The binder covers a largely helical surface of archaeal elongation factor 1-beta, where glutamates and a lysine lie beside a nonpolar patch, bordered by loops and a short stretch of strand. Nothing here is assayed: all structures and effects on binding are computed predictions.

Target sequence: MGKALVVFKVFSDPKNLDKVEEGLKNITIEDIKFQDIKREPIGFGIEVIRVGYIVPDKTDGLMPALEKAVEEVEGVNNVEMDGVNLIS

Starting antibody Fv: VH: QVQLQQSGAELVKPGASVKLSCKASGYNFNNKRMYWVKQRPGQGLEWIGEIRTRNGETNFNEKFKSKATLTVDKSSSTAYMQLSSLTSEDSAVYYCTRGITFRYWGQGTLVTVSA VL: DIQMTQSPASLSVSVGETVTITCRASENIVYTIAWYQQKQGKSPQLLVYAKSNLADGVPSRFSGSGSGTQYSLKINSLQSEDFGSYYCQHQDGSIYTFGGGTKLEIK

Here is the predicted structure of the unmutated complex.
């Protein structure tokens, strides 16, 4: 039974960052666990959100489901998968 | 406040094509996916496919890959589905729906394929 | 692809009765199950998402449950506005498969 840390970079308008972070923390998908979230400056006073989730590594449909759920959070403009790291 | 307004009923001949529209309002069209669903008269629901409105990336039910073409016009916040090589089996109501939970639905467009 | 077998196909019941509609997946589900209601001549409406979460405005007499390959929608104390068709849906993040539907009619 393997697990992975999946990290997304999430882009939104600066005024929506608080709302977006709240939405990302509240995503509920069985077997997926919210891990951590932080803001990362990218220049010009703009920040991107980096959010991590723990995901079972043998679920072909679960990754697309998580990415779609992240995209649908109110205030999100774009989502990029930043990395996947096996952790057990 | 989210609304999906679909184009009107179509009466078309076998072998022709039809292009259905779904105009969205009440949300940022470019940030959400649009899904399409078929319902034949008196029958159940079938998922056709989806389009990521930001970049036009599509994903289809294998059954419909050669039947349906999905596009978007970002400037008018409108999604389109073209159905090609129509047969009587394509006679159905077609819905657009927005979001992975299929929460918001258009009113449906009736397509009737008749000789 | 996972097939969803929904039962019963139709059911005649009286107001006030308790109804259970069942969906069986051909193998363990990958992501989740949703349930939709469709009244005659109308678009489908979301009732339950993520197996057991009620959509906004859905009365508490509706409940979803299940695990593995067996999923159910329960309607306690049926009301006159509950008559119509019900569909389960499996999602695996890429593919969306509806059950065949259950038509709920007044006895």
């Amino acid at each position: 039974m393997g697990k992975a840390l999946v990290v997304f970079k999430v882009f939104s308008d600066p005024k929506n960052l608080d709302k977006v972070e709240e939405g990302l923390k509240n995503i509920t998908i069985e077997d997926i666990k919210f891990q951590d979230i932080k803001r990362e400056p990218i220049g010009f006073g703009i920040e991107v959100i980096r959010v991590g989730y723990i995901v079972p590594d043998k679920t072909d449909g679960l990754m697309p489901a998580l990415e779609k759920a992240v995209e649908e959070v109110e205030g999100v403009n774009n989502v990029e998968m930043d990395g996947v790291n096996l952790i057990s | 406040q989210v609304q999906l307004q679909q184009s009107g009923a179509e009466l078309v001949k076998p072998g022709a094509s039809v292009k259905l529209s779904c105009k969205a309002s009440g949300y940022n069209f470019n940030n959400k996916r649009m899904y399409w669903v078929k319902q034949r008269p008196g029958q159940g629901l079938e998922w056709i496919g989806e389009i990521r409105t930001r970049n036009g990336e599509t994903n289809f039910n294998e059954k419909f890959k050669s039947k349906a073409t999905l596009t978007v016009d970002k400037s008018s916040s409108t999604a389109y589905m073209q159905l090609s090589s129509l047969t009587s089996e394509d006679s159905a109501v077609y819905y657009c729906t927005r979001g992975i939970t299929f929460r918001y639905w258009g009113q449906g467009t009736l397509v009737t394929v008749s000789a | 692809d996972i097939q969803m077998t929904q039962s019963p196909a139709s059911l005649s019941v009286s107001v006030g009765e308790t109804v259970t509609i069942t969906c069986r997946a051909s193998e363990n589900i990958v992501y989740t199950i949703a349930w939709y209601q469709q009244k005659q001549g109308k678009s489908p409406q979301l009732l339950v998402y993520a197996k057991s979460n009620l959509a906004d405005g859905v009365p508490s007499r509706f409940s979803g449950s299940g695990s593995g390959t067996q999923y159910s929608l329960k309607i306690n104390s049926l009301q006159s506005e509950d008559f119509g068709s019900y569909y389960c849906q499996h999602q695996d993040g890429s593919i969306y498969t509806f059950g065949g539907g259950t038509k709920l009619e007044i006895k």

Heavy- and light-chain residues carry the prefixes H: and L:, target residues carry none, and numbering is sequential along each chain. Initially, the helical K68 pairs with H:E50 and hydrogen-bonds to L:Y96, while H:R33 and H:R52 pair with E71. Each variant is made from the working design, the best so far, and compared with it.

With R to Y at position H:33 and R to K at H:103, binding is expected to decrease. In CDR-H1, tyrosine relieves a like-charge approach to K68 and gains contact with E72, but gives up the E71 salt bridge. Hydrogen bonds around V76 and N77 are also lost or rearranged. Neither residue at H:103 steadily contacts the target.

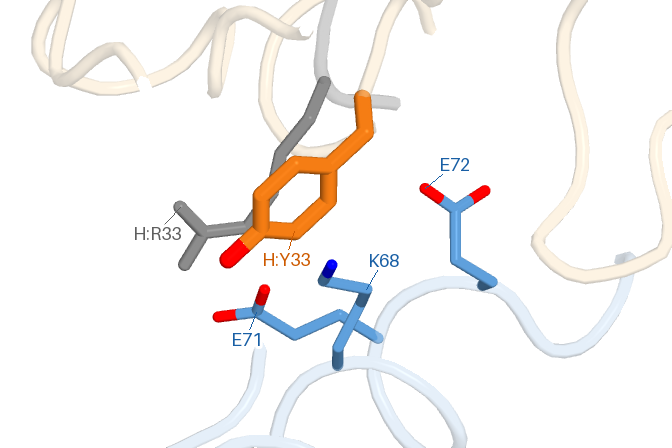
R to Y at H:33 beside K68, E71 and E72, with the old side chain gray, the new one orange and target residues blue. Throughout, dashed lines are the polar contacts of just the one model drawn; a bond that most other predictions lack is treated as absent in the text.

Applied together, R to G at position H:33 and G to R at L:93 are predicted to strongly disfavor binding. No reliable pose emerges. Glycine cannot keep the E71 salt bridge, and arginine may crowd or repel K68 where the L:G93 backbone bonds to it.

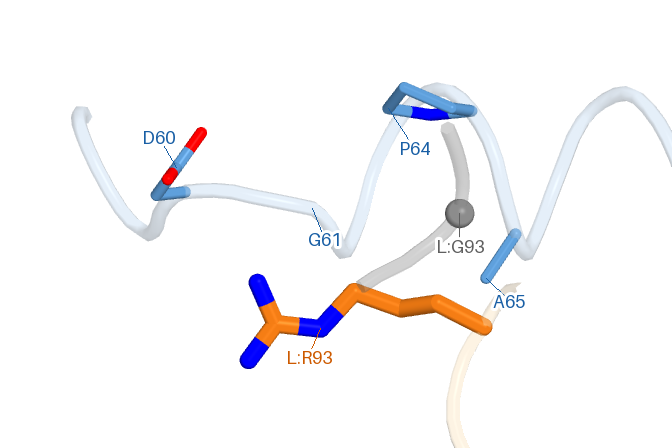
G to R at L:93, with D60, G61, P64 and A65.

For R to H at position H:33 and R to K at H:54, the predicted effect on binding is unfavorable. Histidine rests against K68 and bonds to E72 through its backbone, but loses the E71 salt bridge. Lysine trades a hydrogen bond to the N77 backbone for one to N78. Gains elsewhere, including an H:R98 salt bridge with E74, apparently do not compensate.

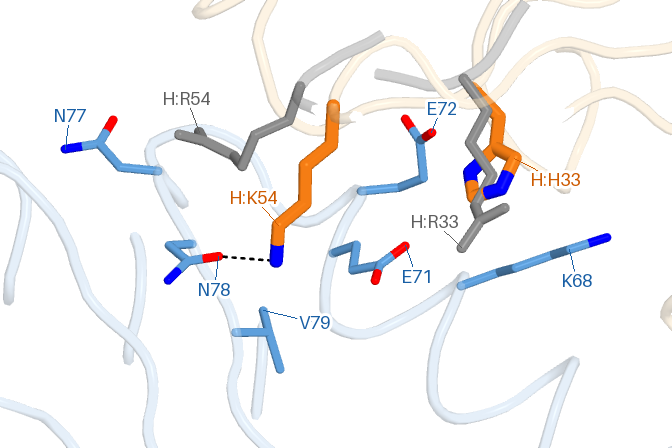
R to H at H:33 and R to K at H:54, with K68, E71, E72, N77 and N78.

G to E at position H:99, I to Y at H:100 and S to W at L:94 are expected to leave binding about as is, and are not retained. Tyrosine extends the CDR-H3 packing to A69, and tryptophan settles against P64. However, H:E99 approaches the similarly charged E74, which may offset those gains.

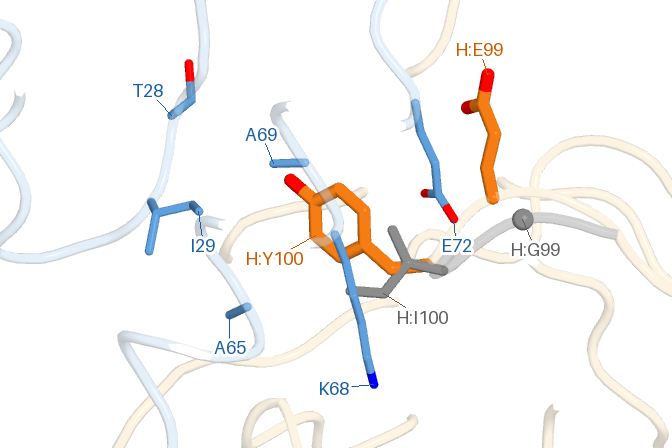
I to Y at H:100 and G to E at H:99, with K68, A69 and E72.

Once R to T at position H:54, G to Y at H:99 and Y to W at L:31 are introduced, binding is expected to fall sharply. The complex cannot be modelled with confidence. Threonine may be too short to reach N77 and N78, and the added bulk may fit poorly near E72 or against I29, L62 and A65.

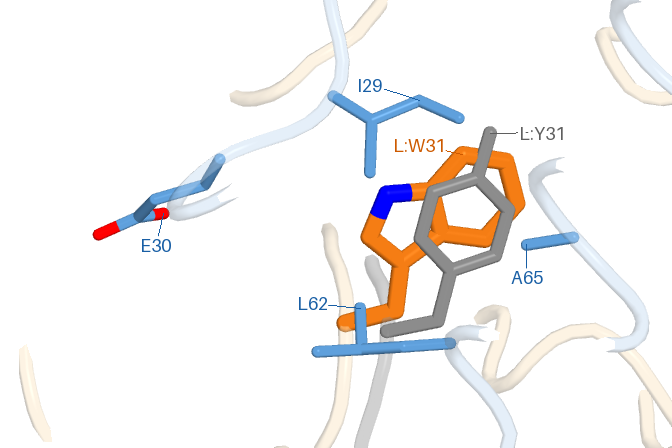
Y to W at L:31, with I29, E30, L62 and A65.

In combination, Y to F at position H:35, I to E at H:100 and Y to F at L:31 strongly disfavor predicted binding. The pose is uncertain. Two hydroxyls disappear, and a carboxylate replaces the isoleucine lying against K68 and E72, plausibly repelling the latter.

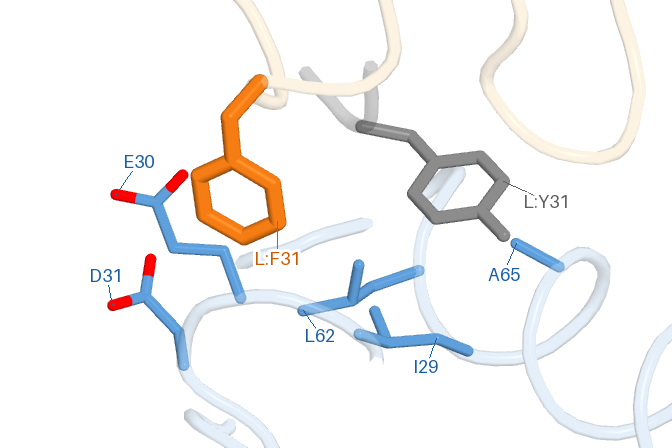
Y to F at L:31, overlaid on the earlier design's pose, with I29, E30, L62 and A65.

The computed effect of Y to F at position H:35, E to D at H:50 and S to F at L:94 is strongly unfavorable. Without a dependable structure, one possible explanation is that the shorter aspartate cannot maintain the salt bridge to K68.

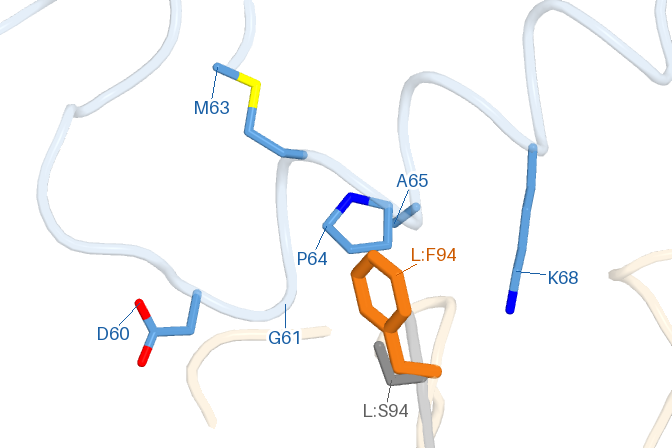
S to F at L:94, overlaid on the earlier design's pose, with D60, P64 and K68.

N to S at position H:31, I to Y at H:100 and S to W at L:94 are expected to improve binding, and all enter the working design. Serine keeps the hydrogen bond to the V76 backbone, while H:N28 takes over bonding to N77. The aromatic rings again cover A69 and P64, and H:R98 pairs with E74. The difference from the earlier variant with these rings could reflect the serine, the absence of H:E99, or both.

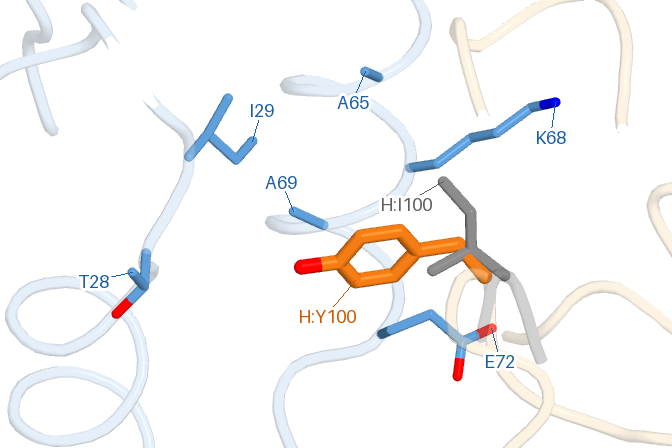
I to Y at H:100, with I29, A65, K68, A69 and E72.

With R to K at position H:54, G to E at H:99 and I to L at L:33, binding is expected to decrease. Lysine still hydrogen-bonds to N78 but loses arginine's packing there and its bond to the N77 backbone. H:E99 only grazes E72, yet may disturb the H:R98 salt bridge to that residue, which disappears. L:33 makes no persistent contact either way.

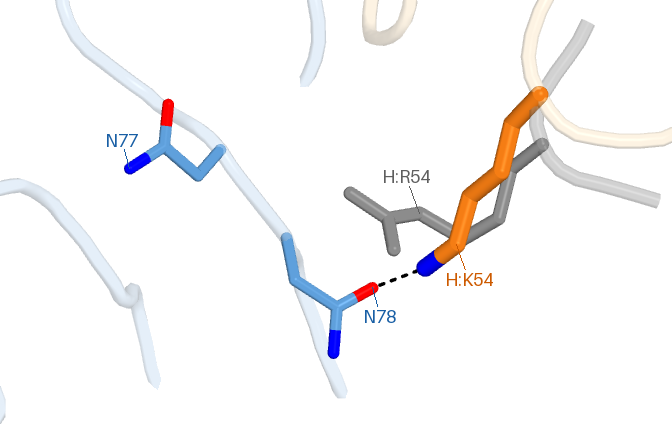
R to K at H:54, with N77 and N78.

Applied to the working design, T to V at position L:32, N to K at L:53 and D to Y at L:92 are predicted to favor binding, and are carried forward. Valine brushes the nonpolar patch, lysine rests on T28, and tyrosine lies against G61. E30 exchanges its L:K51 salt bridge for hydrogen bonds to the light-chain backbone. Removing an acid and adding a base may suit this acidic surface, though no mutation is tested alone.

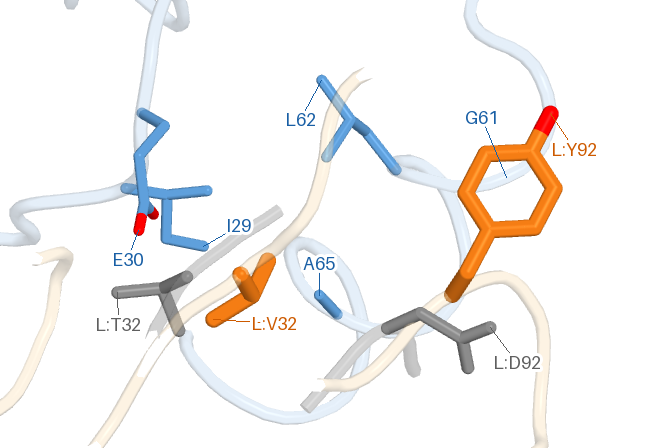
D to Y at L:92 and T to V at L:32, with I29, E30, G61, L62 and A65.

For R to E at position H:33 and Y to F at H:100, the modelled effect on binding is strongly unfavorable. No well-defined complex results. The charge reversal probably turns attraction to E71 into repulsion, although the lost tyrosine hydroxyl may also matter.

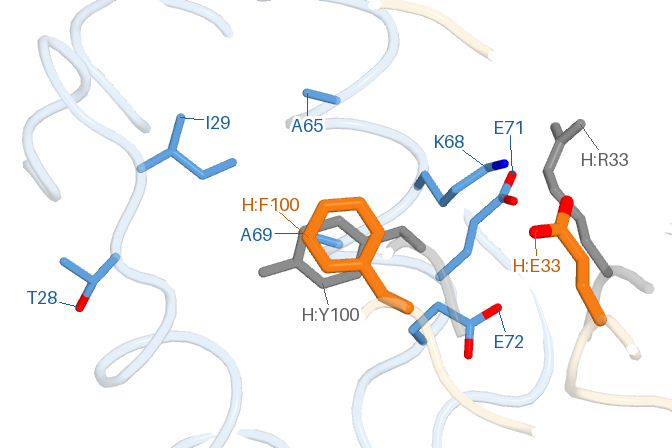
Y to F at H:100 and R to E at H:33, with K68, A69, E71 and E72.

K to N at position H:32, R to K at H:33 and R to T at H:54 are expected to weaken binding greatly. The binder's placement is unresolved. Shorter side chains may forfeit the H:K32 bonds to the backbone of E71, V73 and V76, and the H:R54 contact with N78. Keeping a positive charge at H:33 does not suffice here.

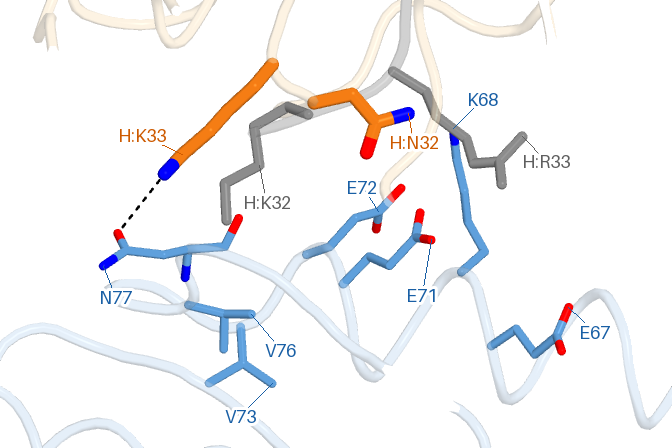
K to N at H:32 and R to K at H:33, with K68, E71, E72, V73 and V76.

Once R to Q at position H:33 and G to N at L:93 are made, binding is expected to drop steeply, with no trustworthy pose. Glutamine cannot form the E71 salt bridge, and a side chain at L:93 may disrupt the close backbone pairing with G61.

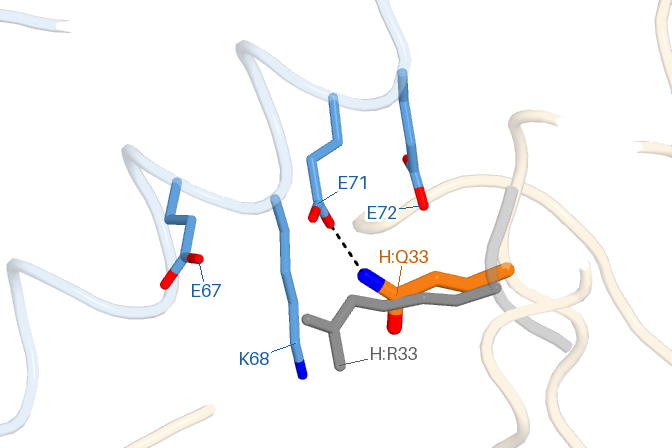
R to Q at H:33, with E67, K68, E71 and E72.

Together, K to G at position H:32 and R to W at H:33 favor predicted binding, and both are kept. Tryptophan lies against K68, as H:Y35 now does, while the backbones of H:G32 and H:W33 bond to E71 and E72, respectively. The salt bridges from H:R33 and H:R98 are lost, suggesting that packing and backbone bonds can replace them. Glycine may help the loop accommodate the large ring.

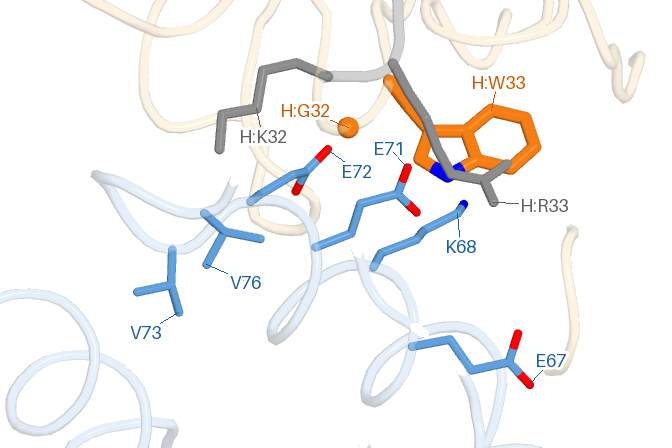
K to G at H:32 and R to W at H:33, with K68, E71, E72 and V76.

The predicted effect of G to L at position H:26 and Y to V at H:35 is unfavorable. Valine loses both the tyrosine's packing against K68 and its hydrogen bond to E72, the likelier cause. Leucine finds no lasting contact where glycine skims E74.

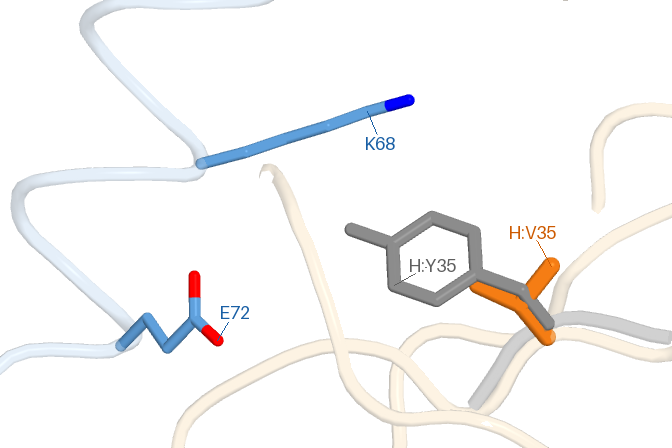
Y to V at H:35, with K68 and E72.

The best design therefore combines H:S31, H:G32, H:W33, H:Y100, L:V32, L:K53, L:Y92 and L:W94. It has a confidently modelled interface and is predicted to bind far better than the starting Fv.

Final sequence: VH: QVQLQQSGAELVKPGASVKLSCKASGYNFNSGWMYWVKQRPGQGLEWIGEIRTRNGETNFNEKFKSKATLTVDKSSSTAYMQLSSLTSEDSAVYYCTRGYTFRYWGQGTLVTVSA VL: DIQMTQSPASLSVSVGETVTITCRASENIVYVIAWYQQKQGKSPQLLVYAKSKLADGVPSRFSGSGSGTQYSLKINSLQSEDFGSYYCQHQYGWIYTFGGGTKLEIK

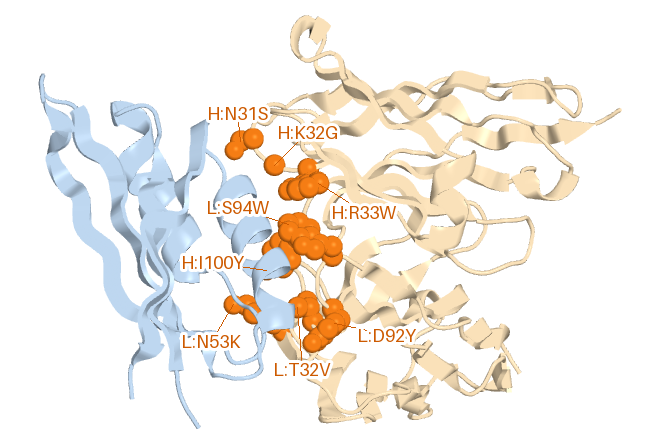
The final complex, with the target pale blue, the binder pale orange and side chains that differ from the start as orange spheres.

The predictions favor surrounding K68 with aromatic residues at H:33, H:35, H:100 and L:94, while H:E50 and L:Y96 meet its charged tip. They favor hydrogen bonds from CDR-H1 to E71, E72 and V76, with long arginines at H:52 and H:54 reaching E71 and N78. In the light chain, valine at L:32, lysine at L:53 and tyrosine at L:92 jointly suit the surface around T28 and G61. Position H:33 appears to depend on context: tryptophan alongside H:G32 is preferred, whereas variants bearing smaller rings fare worse than those with arginine, and those with nonaromatic replacements far worse. Since mutations always come in groups, the cautions are tentative: avoid acids at H:33, H:99 and H:100, shorter side chains at H:50 and H:54, and replacement of H:Y35, L:Y31 or L:G93.